# Side-chain recognition between a minibinder and lumazine synthase

A leucine on one of the helices of 6,7-dimethyl-8-ribityllumazine synthase offers a hydrophobic foothold in a largely polar surface. Around it lie serines, asparagines, glutamates, a histidine and a neighboring isoleucine and valine. The enzyme comes from Alphaproteobacteria, and its partner here is a 66-residue minibinder that approaches mainly through its second and third helices.

Target sequence, possibly one domain of the enzyme: MEKKILIINANYYQDISDRLVAGATNYLKENGIDYKVINVPGALEISSAINSIISNNTLNDNDIGFIAIGCVVRGETSHYDIVANESAAGLTQLSISKNIIVTNSILTVENKQQALDRSLDDTTNKGYHAAYACNLLLDIKNGKF

Starting binder: NRPVTFEDIQQTYGEFREAAAAGDPETDAILVELFRQIREYLAEHSDTPDGKEALRIYLSASAYLR

Structure prediction before any mutation:
């Protein structure tokens, strides 16, 4: 069965999220991995979207992986600490309790320049790395180690 | 400790809505507890009608942070 990766993109900071998505899709294209991008309004909606997808669909969970993409900026994002902490907690809970592969590229940064530095058009891009990690963890889940 | 029930979530959501409407300084703490309850509940019940409603509550409460 072929892998499929669902990129769940919180596009509140669209310029940053577009750069992270490009990094992720560059990796996936380079490796011939099928993918789809699904947009949500913000980082808190990522885990709920994933939960809805796995709850409402009959998916082959051994071949499906998720990449969470977003950006949370201190001083610009209302309730920064809650948004940053709770979005991460939701993904961790899904990963552990549902045995699903979800890798995290939600940037939690002090300013927009840090987000730009982590979304460069090269392999240091955090979206690129998250796609690499997602592919690796899917292999581990399927006993390919 | 006992598992989180859907009734627990309903009660905490009601408390959150009242606190938010009143501008209560405890509003954020109540919201964090609501999120914790929903995560625990959905770990075991996500494909049930109450699980779907808990998710709907999560999304509604998340809008407060927008």

All structures and outcomes here are computed rather than measured, so every effect on binding is a prediction. Each variant is made from, and compared with, the best design so far, called the parent.

## R39Q

R39, on the binder's second helix, forms a salt bridge with target E86 and lies against A89 and Q93. Variant R39Q is predicted to lower affinity and is set aside. The model cannot place it reliably on the target. Glutamine is shorter than arginine and neutral, so the loss of the charge pair is a likely cause.

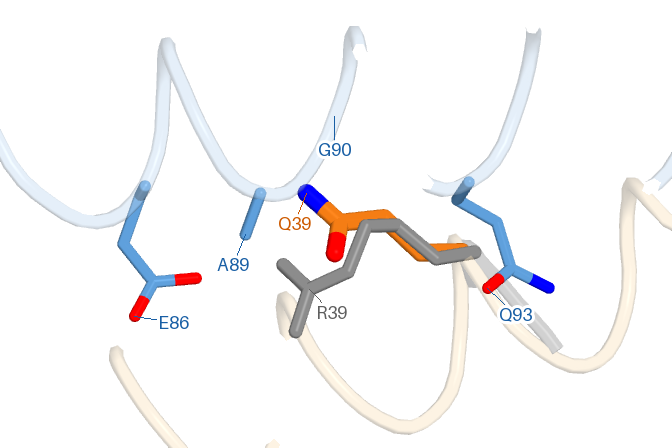
Binder substitution R39Q near target E86, A89, G90 and Q93, with the old side chain gray, the new one orange and target residues blue. Here and below, any dashes link polar atoms that lie close in one sampled model; the text follows the consensus of the predictions, so the two can differ.

## L55Y

Binder L55, on the third helix, rests against target S48. The L55Y form is predicted to perform worse than the parent. Its position on the target is uncertain, so no new contacts can be described, but a tyrosine ring may be too bulky for this spot.

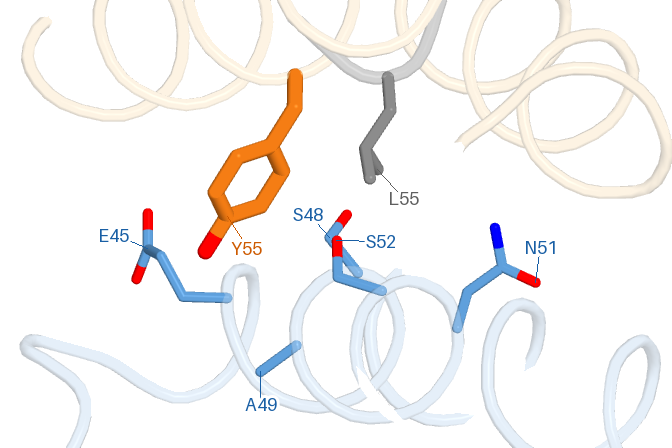
Binder substitution L55Y with target E45, S48, A49, N51 and S52.

## L65K

Near the end of the third helix, binder L65 nestles among target L44, H79, I82 and V83. With L65K, the complex is expected to be far less stable. No dependable binding arrangement emerges. Lysine would bring a charge into a mostly hydrophobic patch, probably at a high cost in lost hydration.

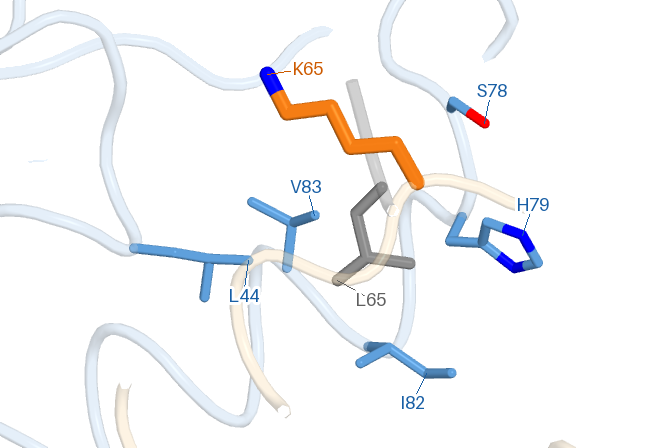
Binder substitution L65K with target L44, S78, H79, I82 and V83.

## Y64F

The adjacent binder residue, Y64, only grazes target H79. Per the model, Y64F probably leaves recognition intact, and the parent is retained. Phenylalanine makes the same faint contact, which suggests that the tyrosine hydroxyl contributes little. Elsewhere, binder D47 gains a hydrogen bond to target S55, with no evident net benefit.

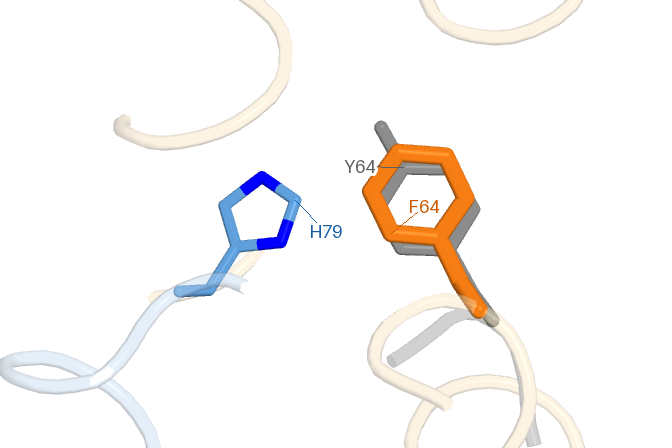
Binder substitution Y64F beside target H79.

## R66Y

The binder's terminal residue, R66, forms a salt bridge with target E45. Variant R66Y is predicted to preserve affinity and is not carried forward. Tyrosine hydrogen-bonds to E45 and lies against target G42, L44 and E45. These contacts plausibly compensate for the missing charge pair.

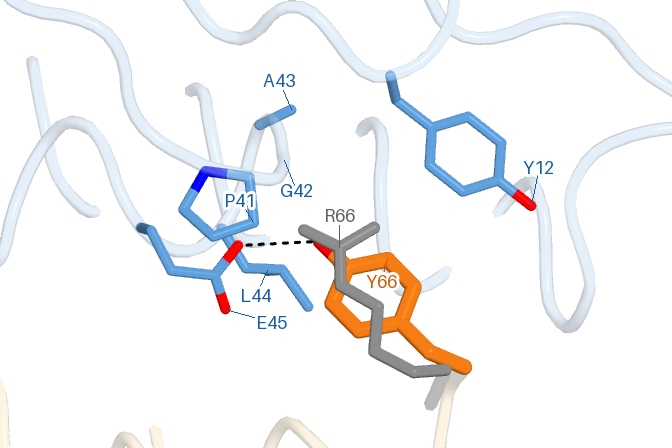
Binder substitution R66Y with target Y12, P41, G42, A43, L44 and E45.

## D28P

Binder D28, on the second helix, leans on target I82. In the prediction, the D28P form fares worse than the parent. The model settles on no trustworthy placement. Proline removes the carboxylate and constrains the backbone, and either change could disturb this part of the interface.

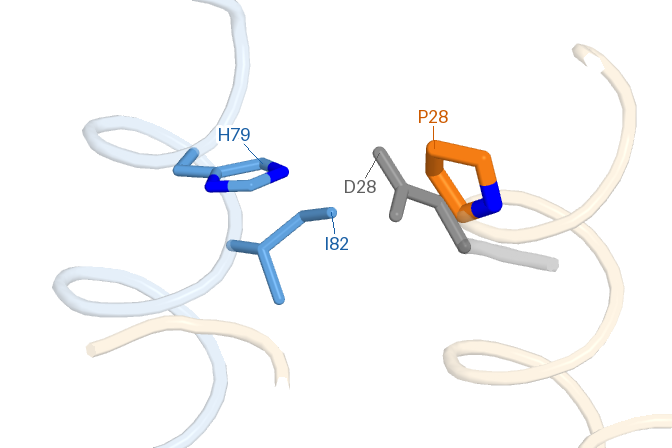
Binder substitution D28P near target H79 and I82.

## L55F

This substitution puts phenylalanine in place of binder L55, the leucine that touches target S48. If the binder acquires L55F, the complex is expected to be less stable. As with tyrosine, the binding geometry is uncertain. The shared result points to the aromatic ring, rather than the hydroxyl, as the likely difficulty.

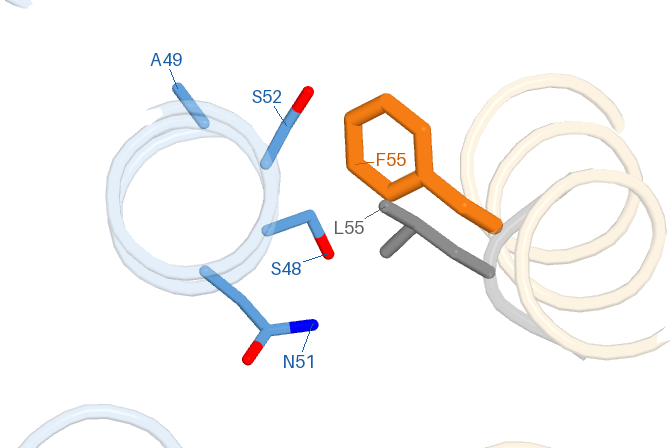
Binder substitution L55F with target S48, A49, N51 and S52.

## L55N

Here binder L55, lying against target S48, becomes asparagine. Per the model, L55N greatly enhances recognition, and this variant becomes the parent.

N55 keeps the close contact with target S48 and adds hydrogen bonds to its backbone and side chain, as well as to target S52. Nearby, binder K52 gains a hydrogen bond to target N56, and binder L59 now touches target E45. Asparagine is close to leucine in size, but its amide both donates and accepts hydrogen bonds. It probably satisfies polar groups that leucine could only cover.

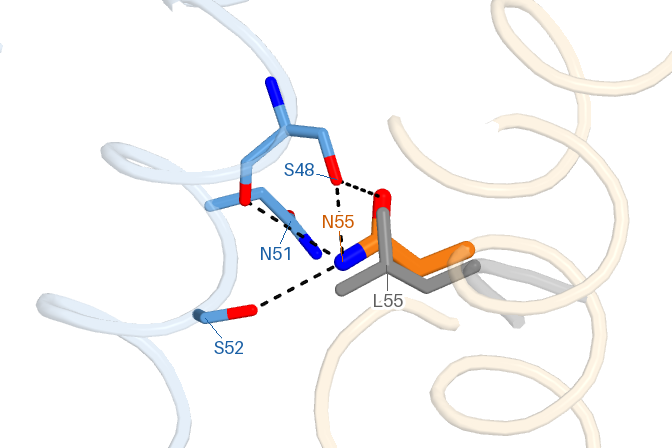
Binder substitution L55N with target S48, N51 and S52.

## R39M

In the new parent, binder R39 still pairs with target E86 and touches A89 and Q93. Variant R39M is predicted to lower affinity. Methionine settles against target A89 and G90 but gives up the salt bridge and the Q93 contact. Neither a neutral polar side chain nor a hydrophobic one matches arginine, which suggests that the charge matters.

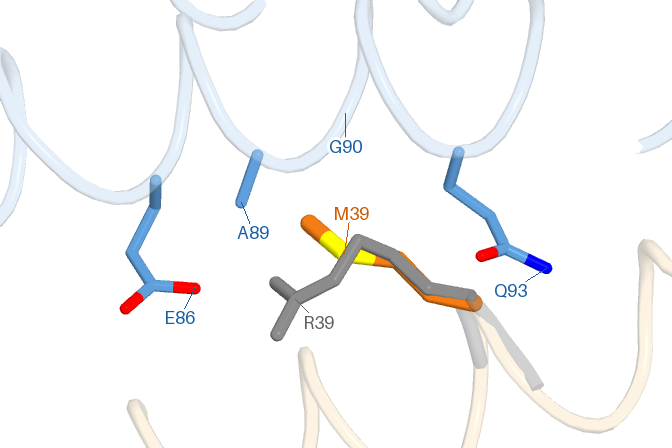
Binder substitution R39M with target E86, A89, G90 and Q93.

## N55K

Binder N55 hydrogen-bonds to target S48 and S52. The N55K form is predicted to perform far worse than the parent. Lysine merely brushes target N51, S52 and S55. Binder K52 loses its bond to target N56, and binder L59 loses contact with target E45 and S48. A new hydrogen bond from binder S46 to target N51 does not make up the difference. The longer side chain seems to unsettle the surrounding stretch of the interface.

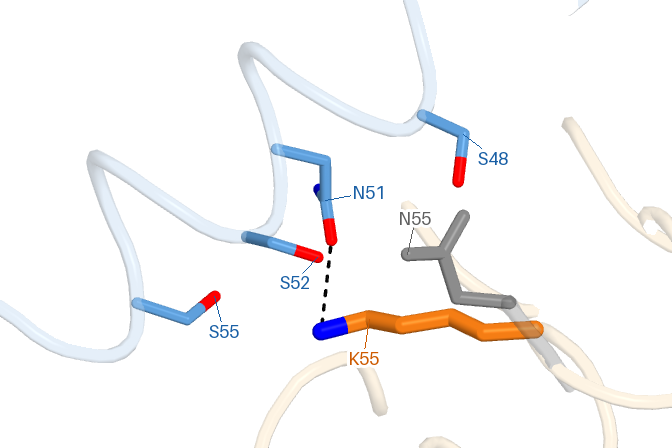
Binder substitution N55K with target S48, N51, S52 and S55.

## N55R

Arginine now replaces the amide of binder N55, which engages target S48 and S52. With N55R, the complex is expected to be much less stable. Arginine only skims target S48, N51 and S52, and the bond from binder K52 to target N56 again disappears. Polarity alone appears insufficient: the side chain probably must also be short enough to hold its polar groups against the serines.

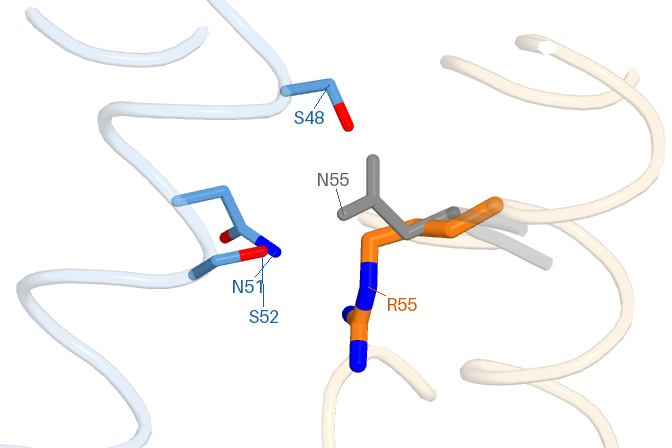
Binder substitution N55R with target S48, N51 and S52.

## D28E

In the current parent, binder D28 hydrogen-bonds to target H79 as well as touching I82. Per the model, D28E probably leaves recognition unchanged, so aspartate stays. Glutamate keeps both interactions and also reaches target S78, though the added hydrogen bond brings no clear gain. Unlike proline, either acid seems to suit this position.

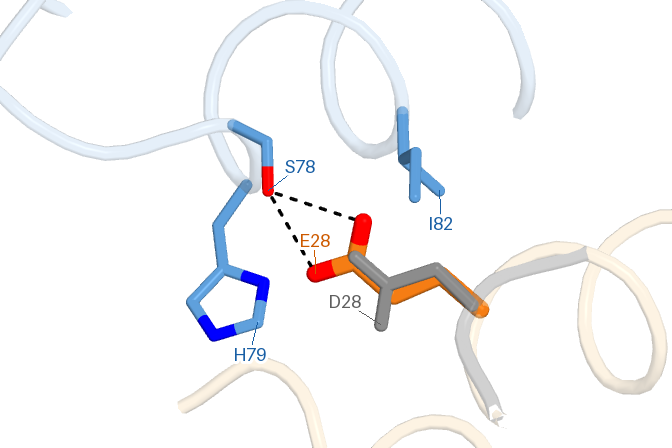
Binder substitution D28E with target S78, H79 and I82.

## K52L

Binder K52, on the third helix, donates a hydrogen bond to target N56. Variant K52L is predicted to weaken binding. Leucine makes only glancing contact with target S55. Its shorter, nonpolar side chain cannot supply the bond to N56, which is the likely reason.

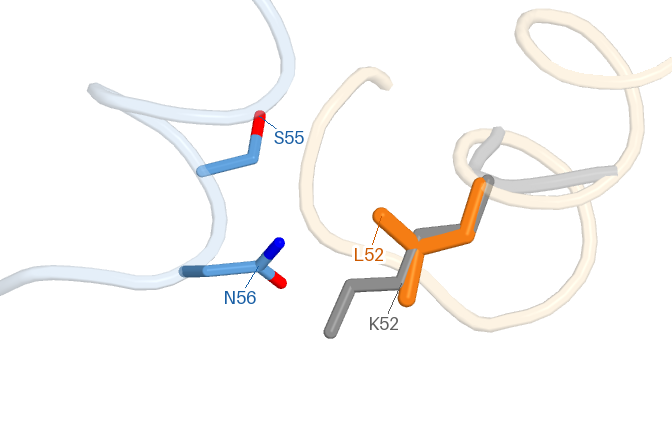
Binder substitution K52L with target S55 and N56.

## V32T

Binder V32, on the second helix, sits against target I82. The V32T form is computed to perform worse than the parent. Threonine makes only slight contact with target I82 and E86. It has nearly the shape of valine but trades a methyl for a hydroxyl, probably a poor partner for the hydrocarbon side chain of isoleucine.

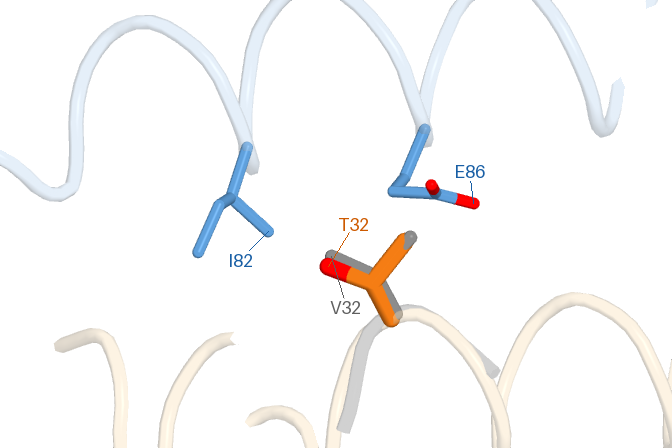
Binder substitution V32T with target I82 and E86.

## F35L

One helical turn further along, binder F35 lies against target E86. If the binder acquires F35L, the predicted complex is less stable. Leucine still touches E86, but binder Y58 no longer presses against target L44. The phenyl ring may therefore support neighboring contacts in a way the smaller side chain cannot.

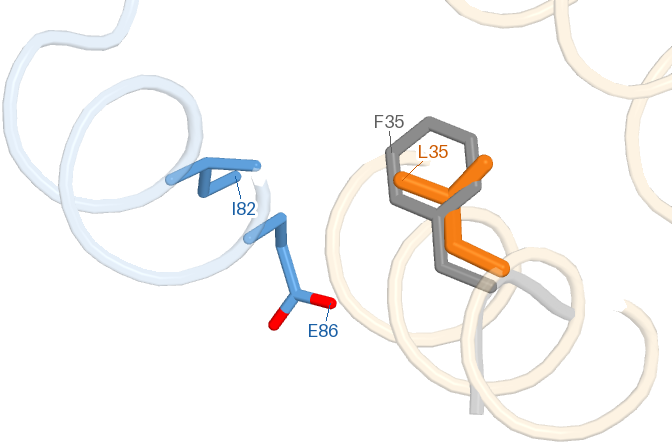
Binder substitution F35L with target I82 and E86.

## Y64H

Binder Y64 rests against target H79 in the current parent. Per the model, Y64H probably leaves recognition intact, and it is not adopted. Histidine touches H79 only lightly. Together with the phenylalanine variant, this suggests a peripheral position that accepts different aromatic rings.

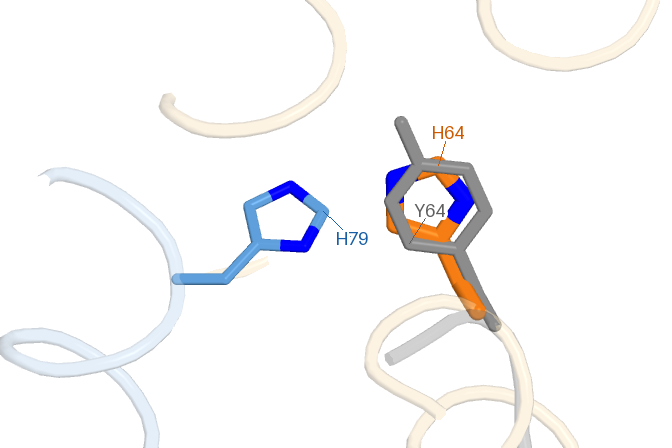
Binder substitution Y64H beside target H79.

## F35W

This substitution enlarges the ring of binder F35, which contacts target E86. Variant F35W is predicted to lower affinity sharply. Tryptophan touches both E86 and L44 of the target, and binder S62 gains a hydrogen bond to target E45. However, binder Y58 loses its packing against target L44, and binder L65 loses target V83. The indole probably crowds its neighbors, leaving phenylalanine as the best fit among the sizes tried.

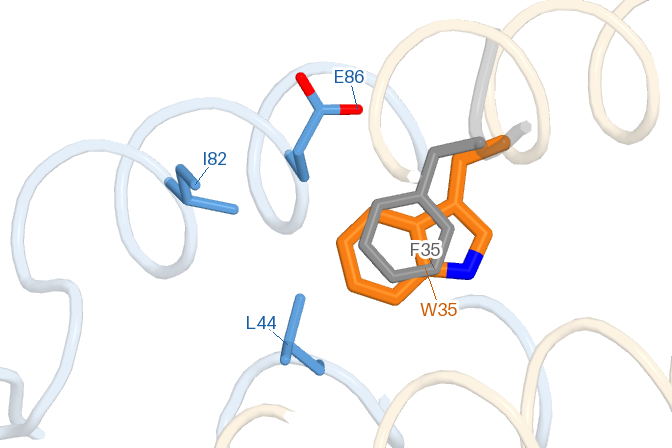
Binder substitution F35W with target L44, I82 and E86.

## L59D

Binder L59, one turn from N55 on the third helix, lies against target E45 and S48. The L59D form is predicted to perform better than the parent and is carried forward.

Aspartate hydrogen-bonds to target S48. Binder N55 gives up its bond to the S48 side chain, keeps those to the S48 backbone and target S52, and now touches and hydrogen-bonds to target N51. Binder F35 also gains contact with target L44. The benefit probably comes from this rearranged network, in which S48 has a new partner and the asparagine engages more of the target helix.

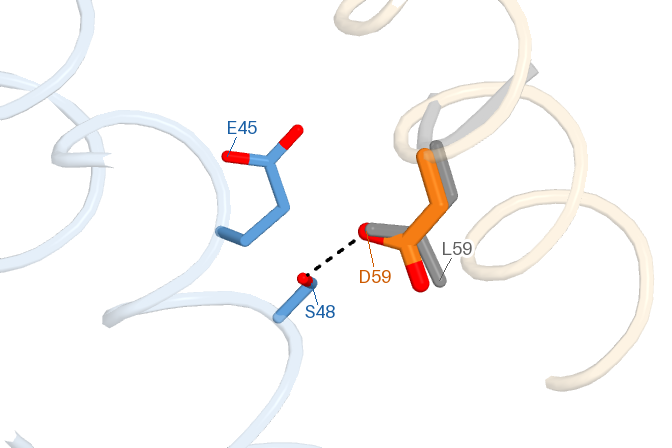
Binder substitution L59D with target E45 and S48.

## The resulting design, L55N/L59D

The best design overall carries L55N/L59D. It is predicted to bind far better than the starting binder, and its interface is modeled with confidence.

Final binder: NRPVTFEDIQQTYGEFREAAAAGDPETDAILVELFRQIREYLAEHSDTPDGKEANRIYDSASAYLR

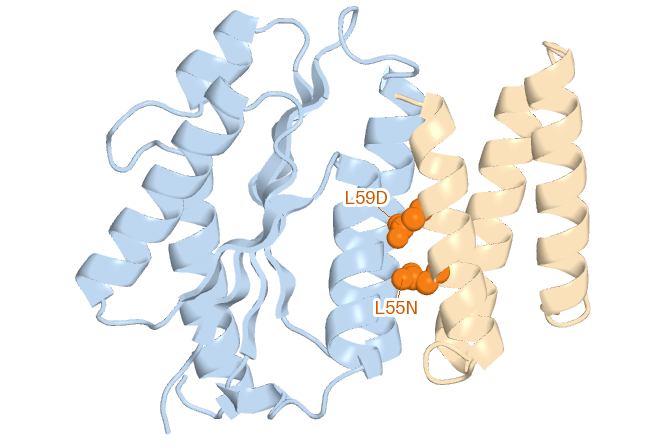
The final complex, with the target pale blue, the binder pale orange and the side chains changed from the start, N55 and D59, as orange spheres.

## What this target asks of a binder

Opposite target S48, N51 and S52, the predictions favor short polar side chains: asparagine at binder position 55 and aspartate at 59. Aromatic rings and long basic side chains are disfavored at 55. Beside this network, lysine at binder position 52 reaches target N56 and is preferred to leucine.

Around target L44, I82 and V83, the predictions favor hydrophobic side chains of matched size: binder V32, F35 and L65. A hydroxyl at 32, a charge at 65, and either leucine or tryptophan at 35 are best avoided. Binder Y58 and S62 also contact target L44, while binder S46 and D47 hydrogen-bond to target K98 and S55, but these positions are untested.

Facing target E86, arginine at binder position 39 is favored over both neutral replacements. The remaining positions tested allow more freedom in the models: aspartate or glutamate at 28, though not proline; tyrosine, phenylalanine or histidine at 64; and arginine or tyrosine at 66, opposite target E45.